A nanobody series against a DsrE family protein

The surface this nanobody covers on its target, a DsrE family protein, is made of helical segments and the loops beside them. It mixes aliphatic and aromatic side chains with several acidic ones, and includes glycines that leave the backbone accessible.

Target sequence: MRVIFHIDELNKWPLLLANVTNFLSAEAEATVEVVAYAEAVTYYVGDKELPEKLIGKVDFVACGNALKAWEIETGLLPGYVRVVPSGVVEIIHKQAEGYYYIRP

Starting nanobody: EVQLVESGGGLVQPGGSLTLSCAASGSTFKHYRMAWYRQAPGKKRELVAGITTQGRTNYMDSVKGRFTISRDNAKNSVYLQMNSLRAEDTAVYYCTAIRYYPELRGKLSYWGQGTLVTVSS

Here is the predicted structure of the unmutated complex.
Amino acid sequence: MRVIFHIDELNKWPLLLANVTNFLSAEAEATVEVVAYAEAVTYYVGDKELPEKLIGKVDFVACGNALKAWEIETGLLPGYVRVVPSGVVEIIHKQAEGYYYIRP
Amino acid sequence: EVQLVESGGGLVQPGGSLTLSCAASGSTFKHYRMAWYRQAPGKKRELVAGITTQGRTNYMDSVKGRFTISRDNAKNSVYLQMNSLRAEDTAVYYCTAIRYYPELRGKLSYWGQGTLVTVSS
């Protein structure tokens, strides 16, 4: 099972991370991607680290257009964050590959 | 407010190694992302390497495998180990401290004065 989670609001990160954690507890072999865009990309440069147990299991992705709009240099992101040019395009392509889409 | 002082620059032959150091004072160092930027003559300043408050690193493609950024929060210091140096690595290297405040839509950044690295025969 392959799932892409979409987050575009900074305050939704706690709910998103809880949903991803619970999903992986129920579906341990699932492929999970999280795509952040809009203000949600700023979480990747905030004061809190993503949960260690999710790093390496979850593909954490940032929209490059959103990073540019927020004046965040990609080199300042943690190395585990993958940058794509457009979060919208990433979401569409992954759904075309058979990913299920969730927006918490 | 954070004050940053770089050291360790100098003249080195191609293939050589150099360690840059950056000492921080003022505000609490452990809350800042640290980075090294460089600027060669006639070029725009570019991000070379970054390290998060938790020690996660990132590098520009041309320095991956040759440069290593590290930090020591007990000594309020960040380091750049530069190996296998090339002529194109010649630049002034700047240490920076960066903190984002997403809830306030704010960013603070502080810069050192720079230290010159020259790679030449």
């Amino acid at each position: 099972m392959r799932v892409i989670f979409h987050i575009d609001e900074l305050n939704k990160w706690p709910l998103l991370l809880a949903n991803v954690t619970n999903f992986l507890s129920a579906e341990a072999e699932a492929t999970v991607e999280v795509v952040a865009y809009a203000e949600a990309v700023t979480y990747y440069v905030g004061d809190k680290e993503l949960p260690e147990k999710l790093i390496g299991k979850v593909d954490f992705v940032a929209c490059g257009n959103a990073l540019k709009a927020w004046e965040i240099e990609t080199g300042l992101l943690p190395g585990y964050v993958r940058v794509v040019p457009s979060g919208v395009v990433e979401i569409i392509h992954k759904q075309a590959e058979g990913y299920y889409y969730i927006r918490p | 407010e954070v004050q940053l002082v770089e050291s360790g620059g100098g003249l080195v032959q191609p293939g050589g190694s150099l360690t840059l150091s950056c000492a921080a004072s003022g505000s609490t160092f452990k809350h800042y992302r640290m980075a090294w930027y460089r600027q060669a003559p006639g070029k725009k300043r570019e991000l070379v390497a970054g390290i998060t408050t938790q020690g996660r690193t990132n590098y520009m493609d041309s320095v991956k495998g040759r440069f290593t950024i590290s930090r020591d929060n007990a000594k309020n210091s960040v380091y750049l180990q530069m190996n296998s140096l090339r002529a194109e690595d010649t630049a002034v290297y700047y240490c920076t401290a960066i903190r984002y405040y997403p809830e306030l839509r704010g960013k603070l950044s502080y810069w050192g004065q720079g230290t010159l690295v020259t790679v030449s025969s």

All structures and outcomes here are computed predictions, and none reflects a measured affinity. Numbering is sequential along each chain, with no antibody scheme applied. Each variant makes two changes to the working design, the best nanobody up to that point.

The first variant has proline in place of Arg33 in CDR1 and serine in place of Gln54 in CDR2, and is predicted to weaken binding greatly. Arg33 lies against the target's Val45 and hydrogen-bonds to the backbone of its Tyr44, Val45, Gly46 and Leu76, while Gln54 rests on target Glu49. The variant cannot be placed reliably. Proline cannot donate those bonds and may also distort the nanobody's backbone.

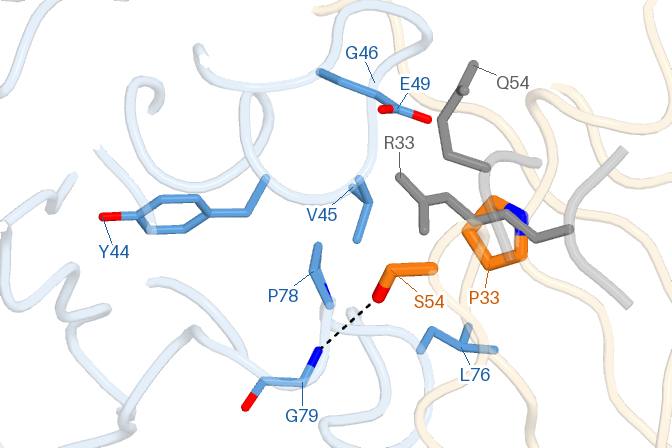
Proline in place of Arg33 and serine in place of Gln54 near target Val45, Glu49 and Leu76, with old side chains gray, new ones orange and target residues blue. Dashes in these pictures mark polar contacts in a single prediction; the description keeps to bonds found in a majority of the models.

Isoleucine in place of Thr52 in CDR2, with alanine in place of Pro102 in CDR3, underperforms in silico. Thr52 sits against the target's Pro78, and Pro102 against its Thr42. Crowding at the first site or a looser loop at the second is plausible, but there is no dependable model of the complex to check.

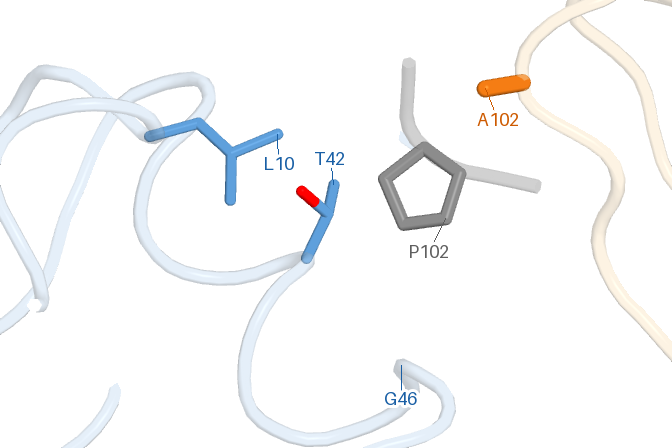
Alanine in place of Pro102, overlaid on the working design's pose, near target Leu10 and Thr42.

Tyrosine in place of Thr53, again with alanine in place of Pro102, is predicted to be deleterious. Thr53, in CDR2, has no consistent contact to lose, and the new binding geometry is uncertain. Suspicion falls on the alanine shared with the previous variant, though it is never tested alone.

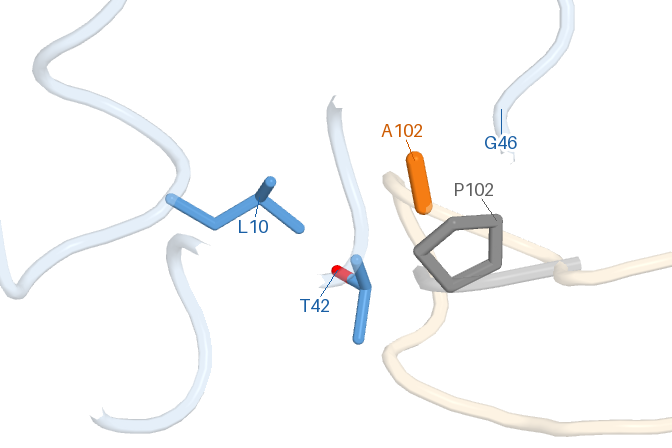
Alanine in place of Pro102 beside target Leu10, Thr42 and Gly46.

Within CDR3, histidine in place of Arg99 and isoleucine in place of Tyr100 are predicted to weaken binding. Arg99 forms a salt bridge with target Asp47, and Tyr100 covers a hydrophobic patch of target Val45, Ile72 and Leu76. No convincing complex emerges, but a mostly uncharged histidine and a shorter isoleucine would probably fill those roles less well.

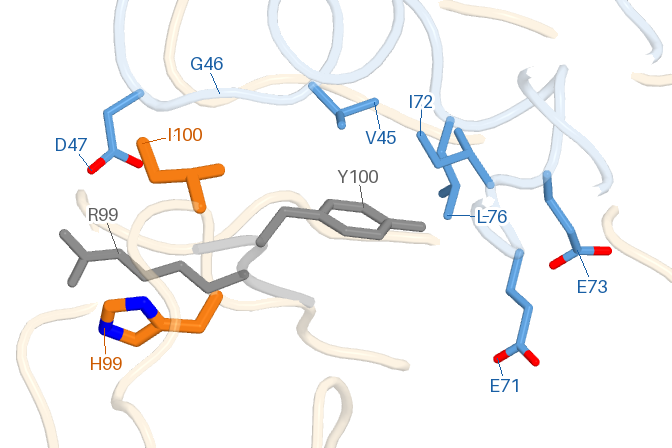
Histidine in place of Arg99 and isoleucine in place of Tyr100, overlaid on the working design's pose, near target Val45, Asp47 and Ile72.

With serine in place of Asn58 and lysine in place of Tyr100, the nanobody underperforms badly in silico. Asn58, in CDR2, hydrogen-bonds to the backbone of target Thr74 and Leu77 and fits against target Gly75 and Gly79. The new contacts are unresolved; serine may be too short to span that backbone, and lysine would bring charge to a hydrophobic patch.

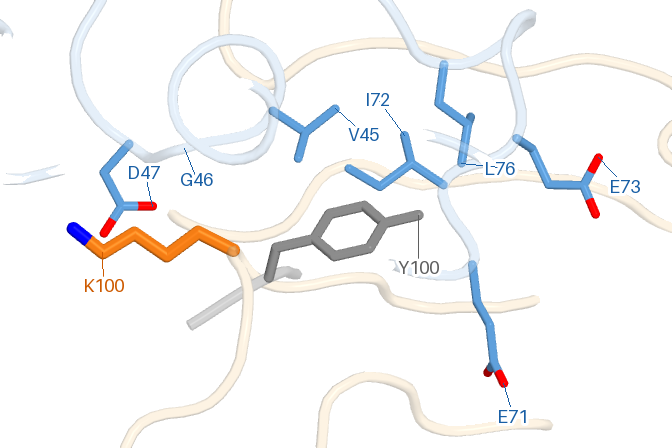
Lysine in place of Tyr100 near target Val45, Ile72 and Leu76.

Valine in place of Tyr100 and aspartate in place of Pro102 are predicted to be strongly deleterious. Again the variant finds no trustworthy placement. Valine probably covers less of the target than the tyrosine ring, while aspartate would exchange a nonpolar contact with target Thr42 for negative charge facing an acidic surface.

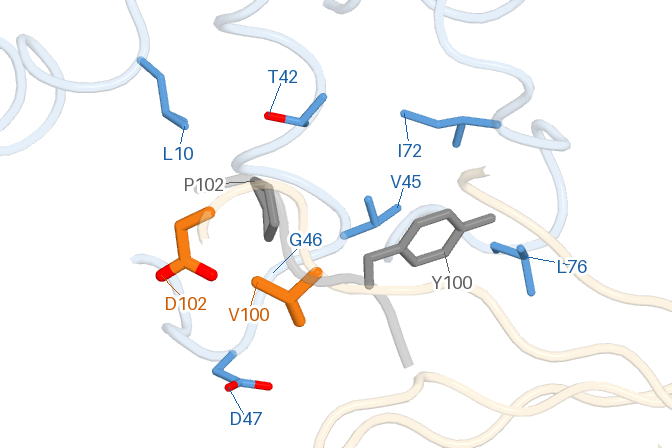
Valine in place of Tyr100 and aspartate in place of Pro102 near target Thr42, Val45 and Ile72.

Arginine in place of Gln54, paired with isoleucine in place of Pro102, is predicted to be neutral, so neither is kept. The new side chains meet the same target residues as the old, Glu49 and Thr42 respectively, although the nanobody's Arg56 loses its salt bridge to that glutamate. Proline thus seems replaceable by another sizeable nonpolar residue.

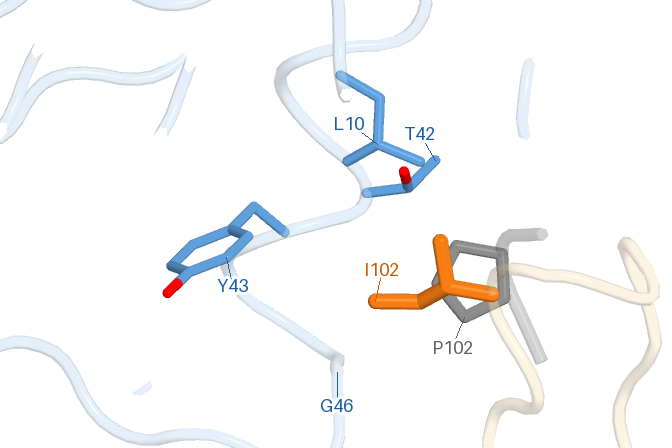
Isoleucine in place of Pro102 near target Leu10, Thr42 and Tyr43.

Tyrosine in place of Asn58 with isoleucine in place of Tyr100 is predicted to weaken binding severely. The same isoleucine cost less alongside histidine at 99, which suggests that losing Asn58's backbone hydrogen bonds, or adding a ring there, is particularly expensive. The model is too uncertain to show new contacts.

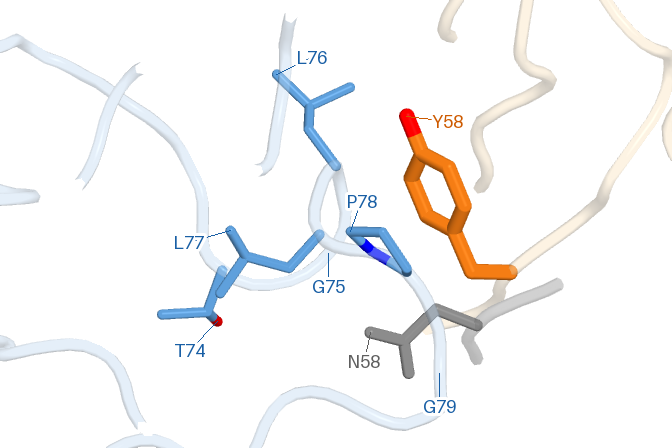
Tyrosine in place of Asn58 beside target Thr74, Gly75 and Leu77.

Tryptophan in place of both Arg56 and Tyr100 outperforms the starting nanobody in silico and gives a new working design. In CDR2, Trp56 gives up arginine's salt bridges to target Glu49 and Glu52 but stays against target Ile55, Pro78 and Tyr80. Trp100 covers the same patch as the tyrosine, and the nanobody's Arg33 loses its bond to target Leu76. Broad rings on nonpolar surfaces may more than repay the lost polar contacts, though neither tryptophan can be credited separately.

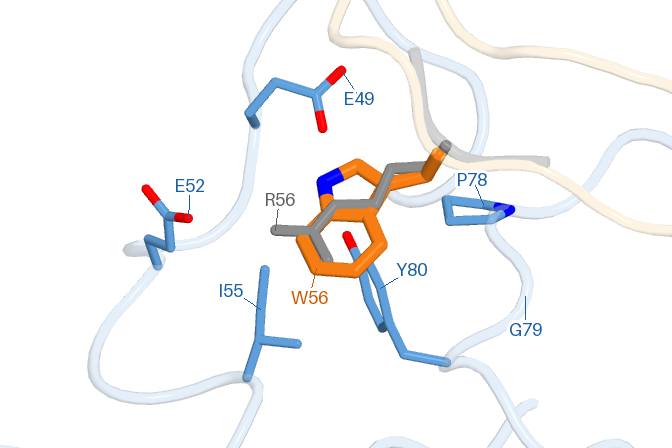
Tryptophan in place of Arg56 among target Glu49, Glu52, Ile55, Pro78 and Tyr80.

Valine in place of both Trp56 and Trp100 brings a large predicted loss of binding. No reliable arrangement is found, and such short side chains probably cannot reproduce the rings' coverage around target Pro78 and Val45. Hydrophobicity alone appears insufficient.

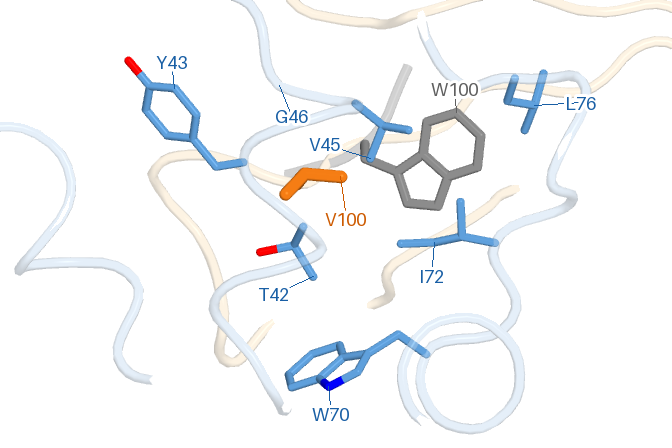
Valine in place of Trp100 near target Val45, Ile72 and Leu76.

Phenylalanine in place of Arg33 and leucine in place of Trp56 underperform in silico. Phe33 trades arginine's backbone hydrogen bonds for nonpolar contact with target Val45 and Leu76. Leu56 reaches only target Tyr80, and the nanobody's Thr57 and Asn58 lose hold of target Gly79. CDR3 gains contacts with target Leu10 and Trp70, apparently too little to compensate.

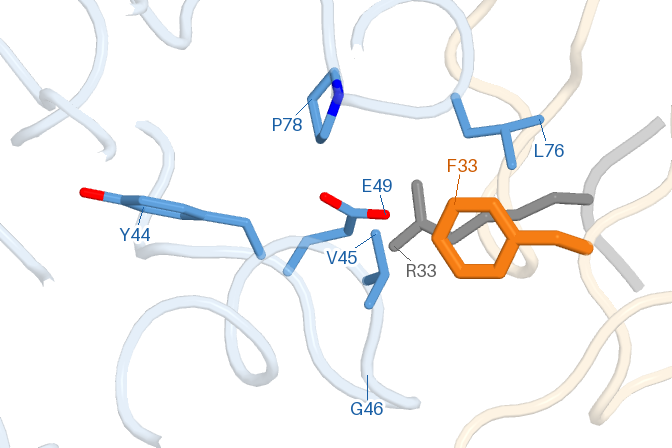
Phenylalanine in place of Arg33 near target Tyr44, Val45 and Leu76.

Isoleucine in place of Arg33, with tyrosine in place of Trp100, is predicted to strengthen binding, and both changes join the working design. Ile33 forgoes the backbone bonds and settles against target Val45 and Leu76. The restored Tyr100 leaves target Leu76, keeps Val45 and Ile72, and hydrogen-bonds to the backbone of target Glu71. The nanobody's Gln54 also gains a bond to the backbone of target Asp47. A compact hydrophobe may suit position 33 better than a charge that must shed water, although the tyrosine could contribute too.

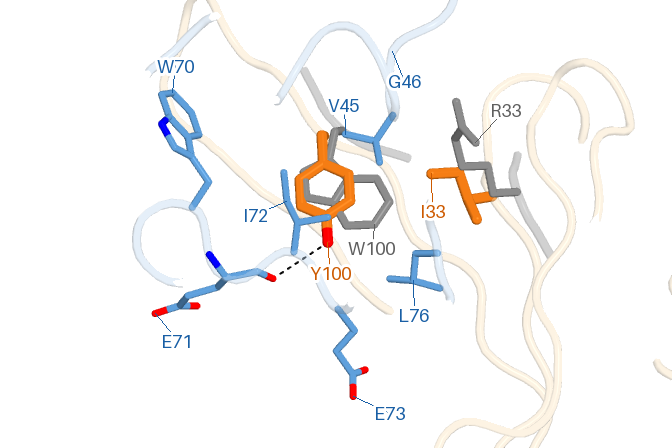
Isoleucine in place of Arg33 and tyrosine in place of Trp100 near target Val45, Glu71, Ile72 and Leu76.

Isoleucine in place of Ala35 and phenylalanine in place of Tyr100 are predicted to be highly deleterious. Ala35, in CDR1, only grazes target Leu76; now both new side chains press on it, and the nanobody's framework Leu47 loses contact with it. Phe100 still meets target Val45 and Ile72 but has no hydroxyl for the Glu71 backbone. Crowding, the missing bond or both could be responsible.

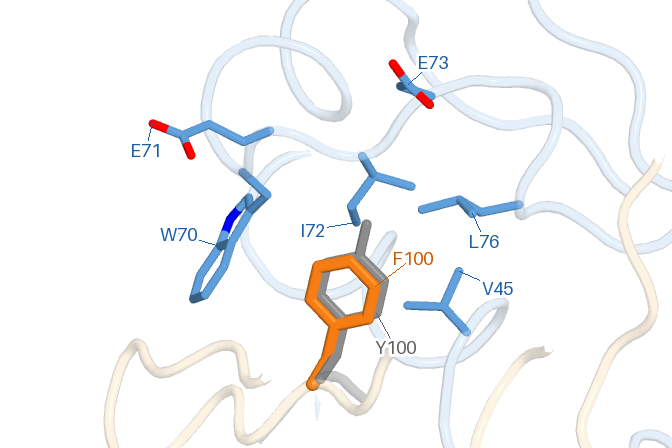
Phenylalanine in place of Tyr100 near target Glu71, Ile72 and Leu76.

Arginine in place of Trp56 and serine in place of Tyr101 leave predicted binding about the same, and the working design stands. Arg56 recovers its salt bridges to target Glu49 and Glu52 but lacks tryptophan's contact with target Ile55, and its CDR2 neighbours let go of target Gly79. These effects may cancel. Ser101 merely brushes target Trp70, where the tyrosine had no lasting contact.

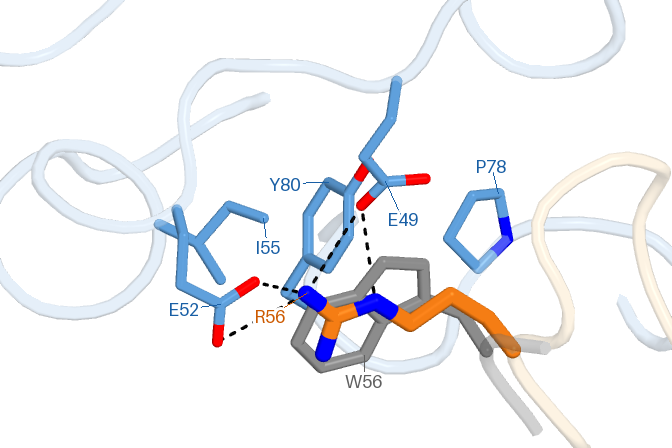
Arginine in place of Trp56 near target Glu49, Glu52 and Pro78.

A variant with methionine in place of Thr52 and tyrosine in place of Thr57 underperforms by a wide margin in silico. Met52 extends beyond target Pro78 to Leu76 and Leu77. However, the main-chain hydrogen bond between nanobody residue 57 and target Gly79 disappears, as does Asn58's contact with target Gly75. The added bulk may shift CDR2 out of its close fit.

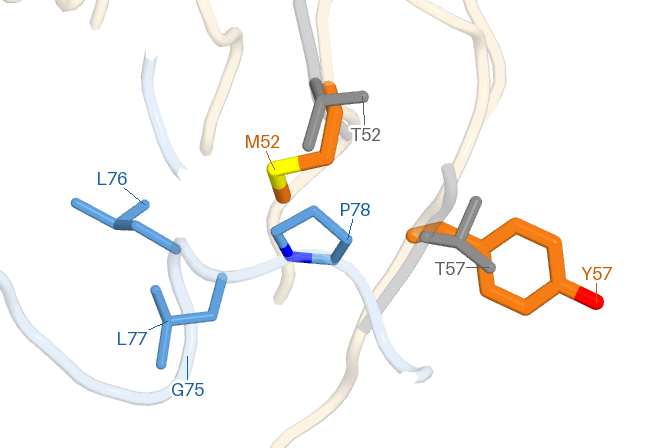
Methionine in place of Thr52 and tyrosine in place of Thr57 beside target Gly75, Leu76, Leu77 and Pro78.

Tyrosine in place of both His31 and Trp56 is predicted to be beneficial, and this becomes the working design. In CDR1, Tyr31 skims target Asp47 just as histidine did, while Tyr56 keeps tryptophan's target partners, Ile55, Pro78 and Tyr80. The contacts do not explain the gain.

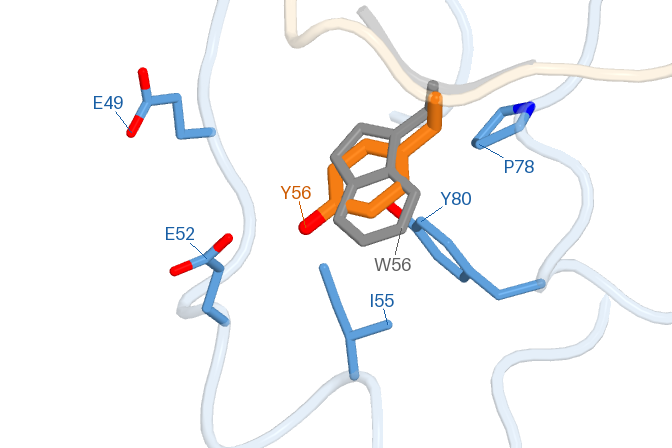
Tyrosine in place of Trp56 near target Ile55, Pro78 and Tyr80.

Histidine in place of Tyr31 and leucine in place of Tyr100 are predicted to weaken binding. His31 now hydrogen-bonds to target Asp47, and Leu100 retains target Val45 and Ile72 while adding Thr42, but the nanobody's Asn58 slips off target Gly79. The contacts give no clear cause; leucine may match the patch less well than a flat ring.

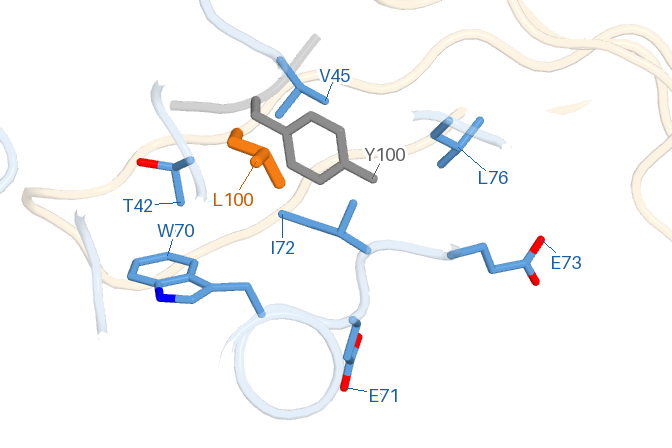
Leucine in place of Tyr100 near target Thr42, Val45 and Ile72.

Arginine in place of both Ile33 and Tyr56 underperforms sharply in silico. Arg33 bonds to the backbone of target Tyr44, Val45 and Leu76, and Arg56 pairs with target Glu49 and Glu52, while the nanobody's Pro102 loses a contact with target Leu10. The added polar bonds may not repay the cost of desolvating the arginines.

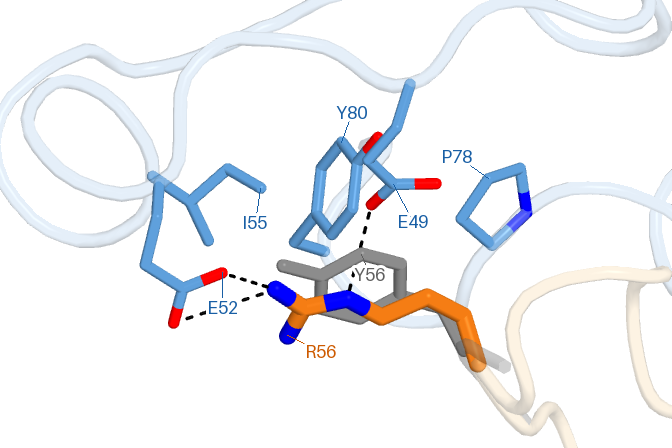
Arginine in place of Tyr56 near target Glu49, Glu52 and Ile55.

Asparagine in place of Tyr31 with tyrosine in place of Asn58 is predicted to be strongly deleterious. Position 31 remains at the fringe of target Asp47. Tyr58 loses both backbone hydrogen bonds and touches only target Gly75, while the nanobody's Leu47, Thr52 and Tyr56 part from target Gly75, Pro78 and Ile55 respectively. The ring seems to wedge this side of the interface open.

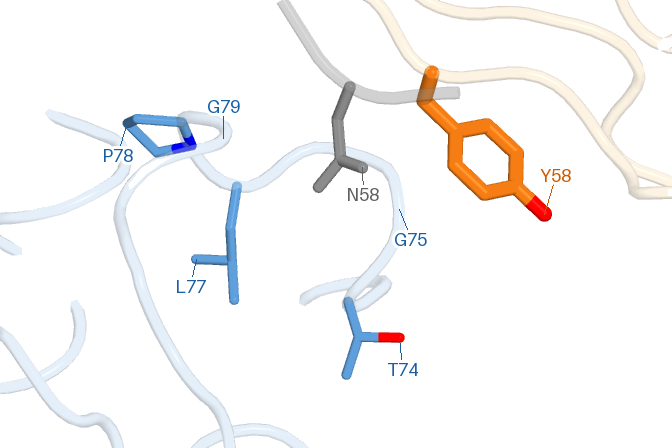
Tyrosine in place of Asn58 near target Thr74, Gly75, Leu77 and Gly79.

The best design overall differs from the start by tyrosine in place of His31, isoleucine in place of Arg33 and tyrosine in place of Arg56. It far outperforms the start in silico, and its interface is modelled with moderate confidence.

Its sequence: EVQLVESGGGLVQPGGSLTLSCAASGSTFKYYIMAWYRQAPGKKRELVAGITTQGYTNYMDSVKGRFTISRDNAKNSVYLQMNSLRAEDTAVYYCTAIRYYPELRGKLSYWGQGTLVTVSS

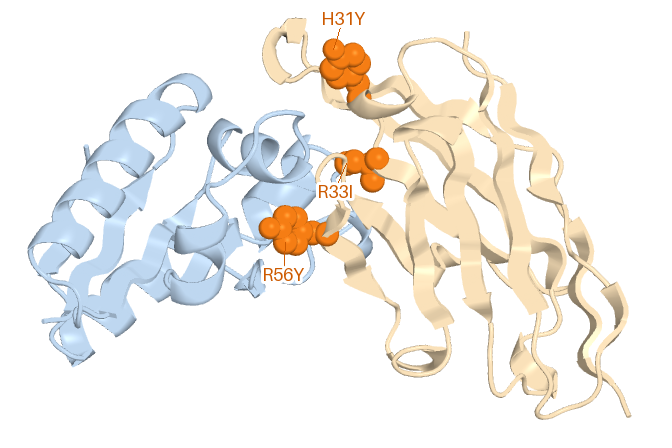
The whole complex, with the target pale blue, the nanobody pale orange and the changed side chains Tyr31, Ile33 and Tyr56 as orange spheres.

The predictions favor a binder that covers two nonpolar patches and fits closely along the target backbone from Thr74 to Gly79, though paired changes make each single preference an inference. Around target Val45, Ile72 and Leu76, they favor isoleucine at 33 and tyrosine or tryptophan at 100, supported by the nanobody's Ile98. Against target Ile55, Pro78 and Tyr80, they favor an aromatic at 56, with tyrosine in the best design, although arginine holds level in one pairing. Along the backbone, they favor keeping the nanobody's Thr52 for its compact fit and Thr57 and Asn58 for their hydrogen bonds.

Around this core, the favored design keeps Arg99 paired with target Asp47, a nonpolar residue at 102 against target Thr42, and the untested contacts of framework Tyr37 with target Glu73 and of Arg105 with target Trp70. The predictions disfavor variants with aliphatic or charged residues at 100, valine or leucine at 56, extra bulk at 35, 52 or 57, or a replacement for Asn58. Although the surface is acidic, extra salt bridges bring no predicted advantage over well-fitted nonpolar contact.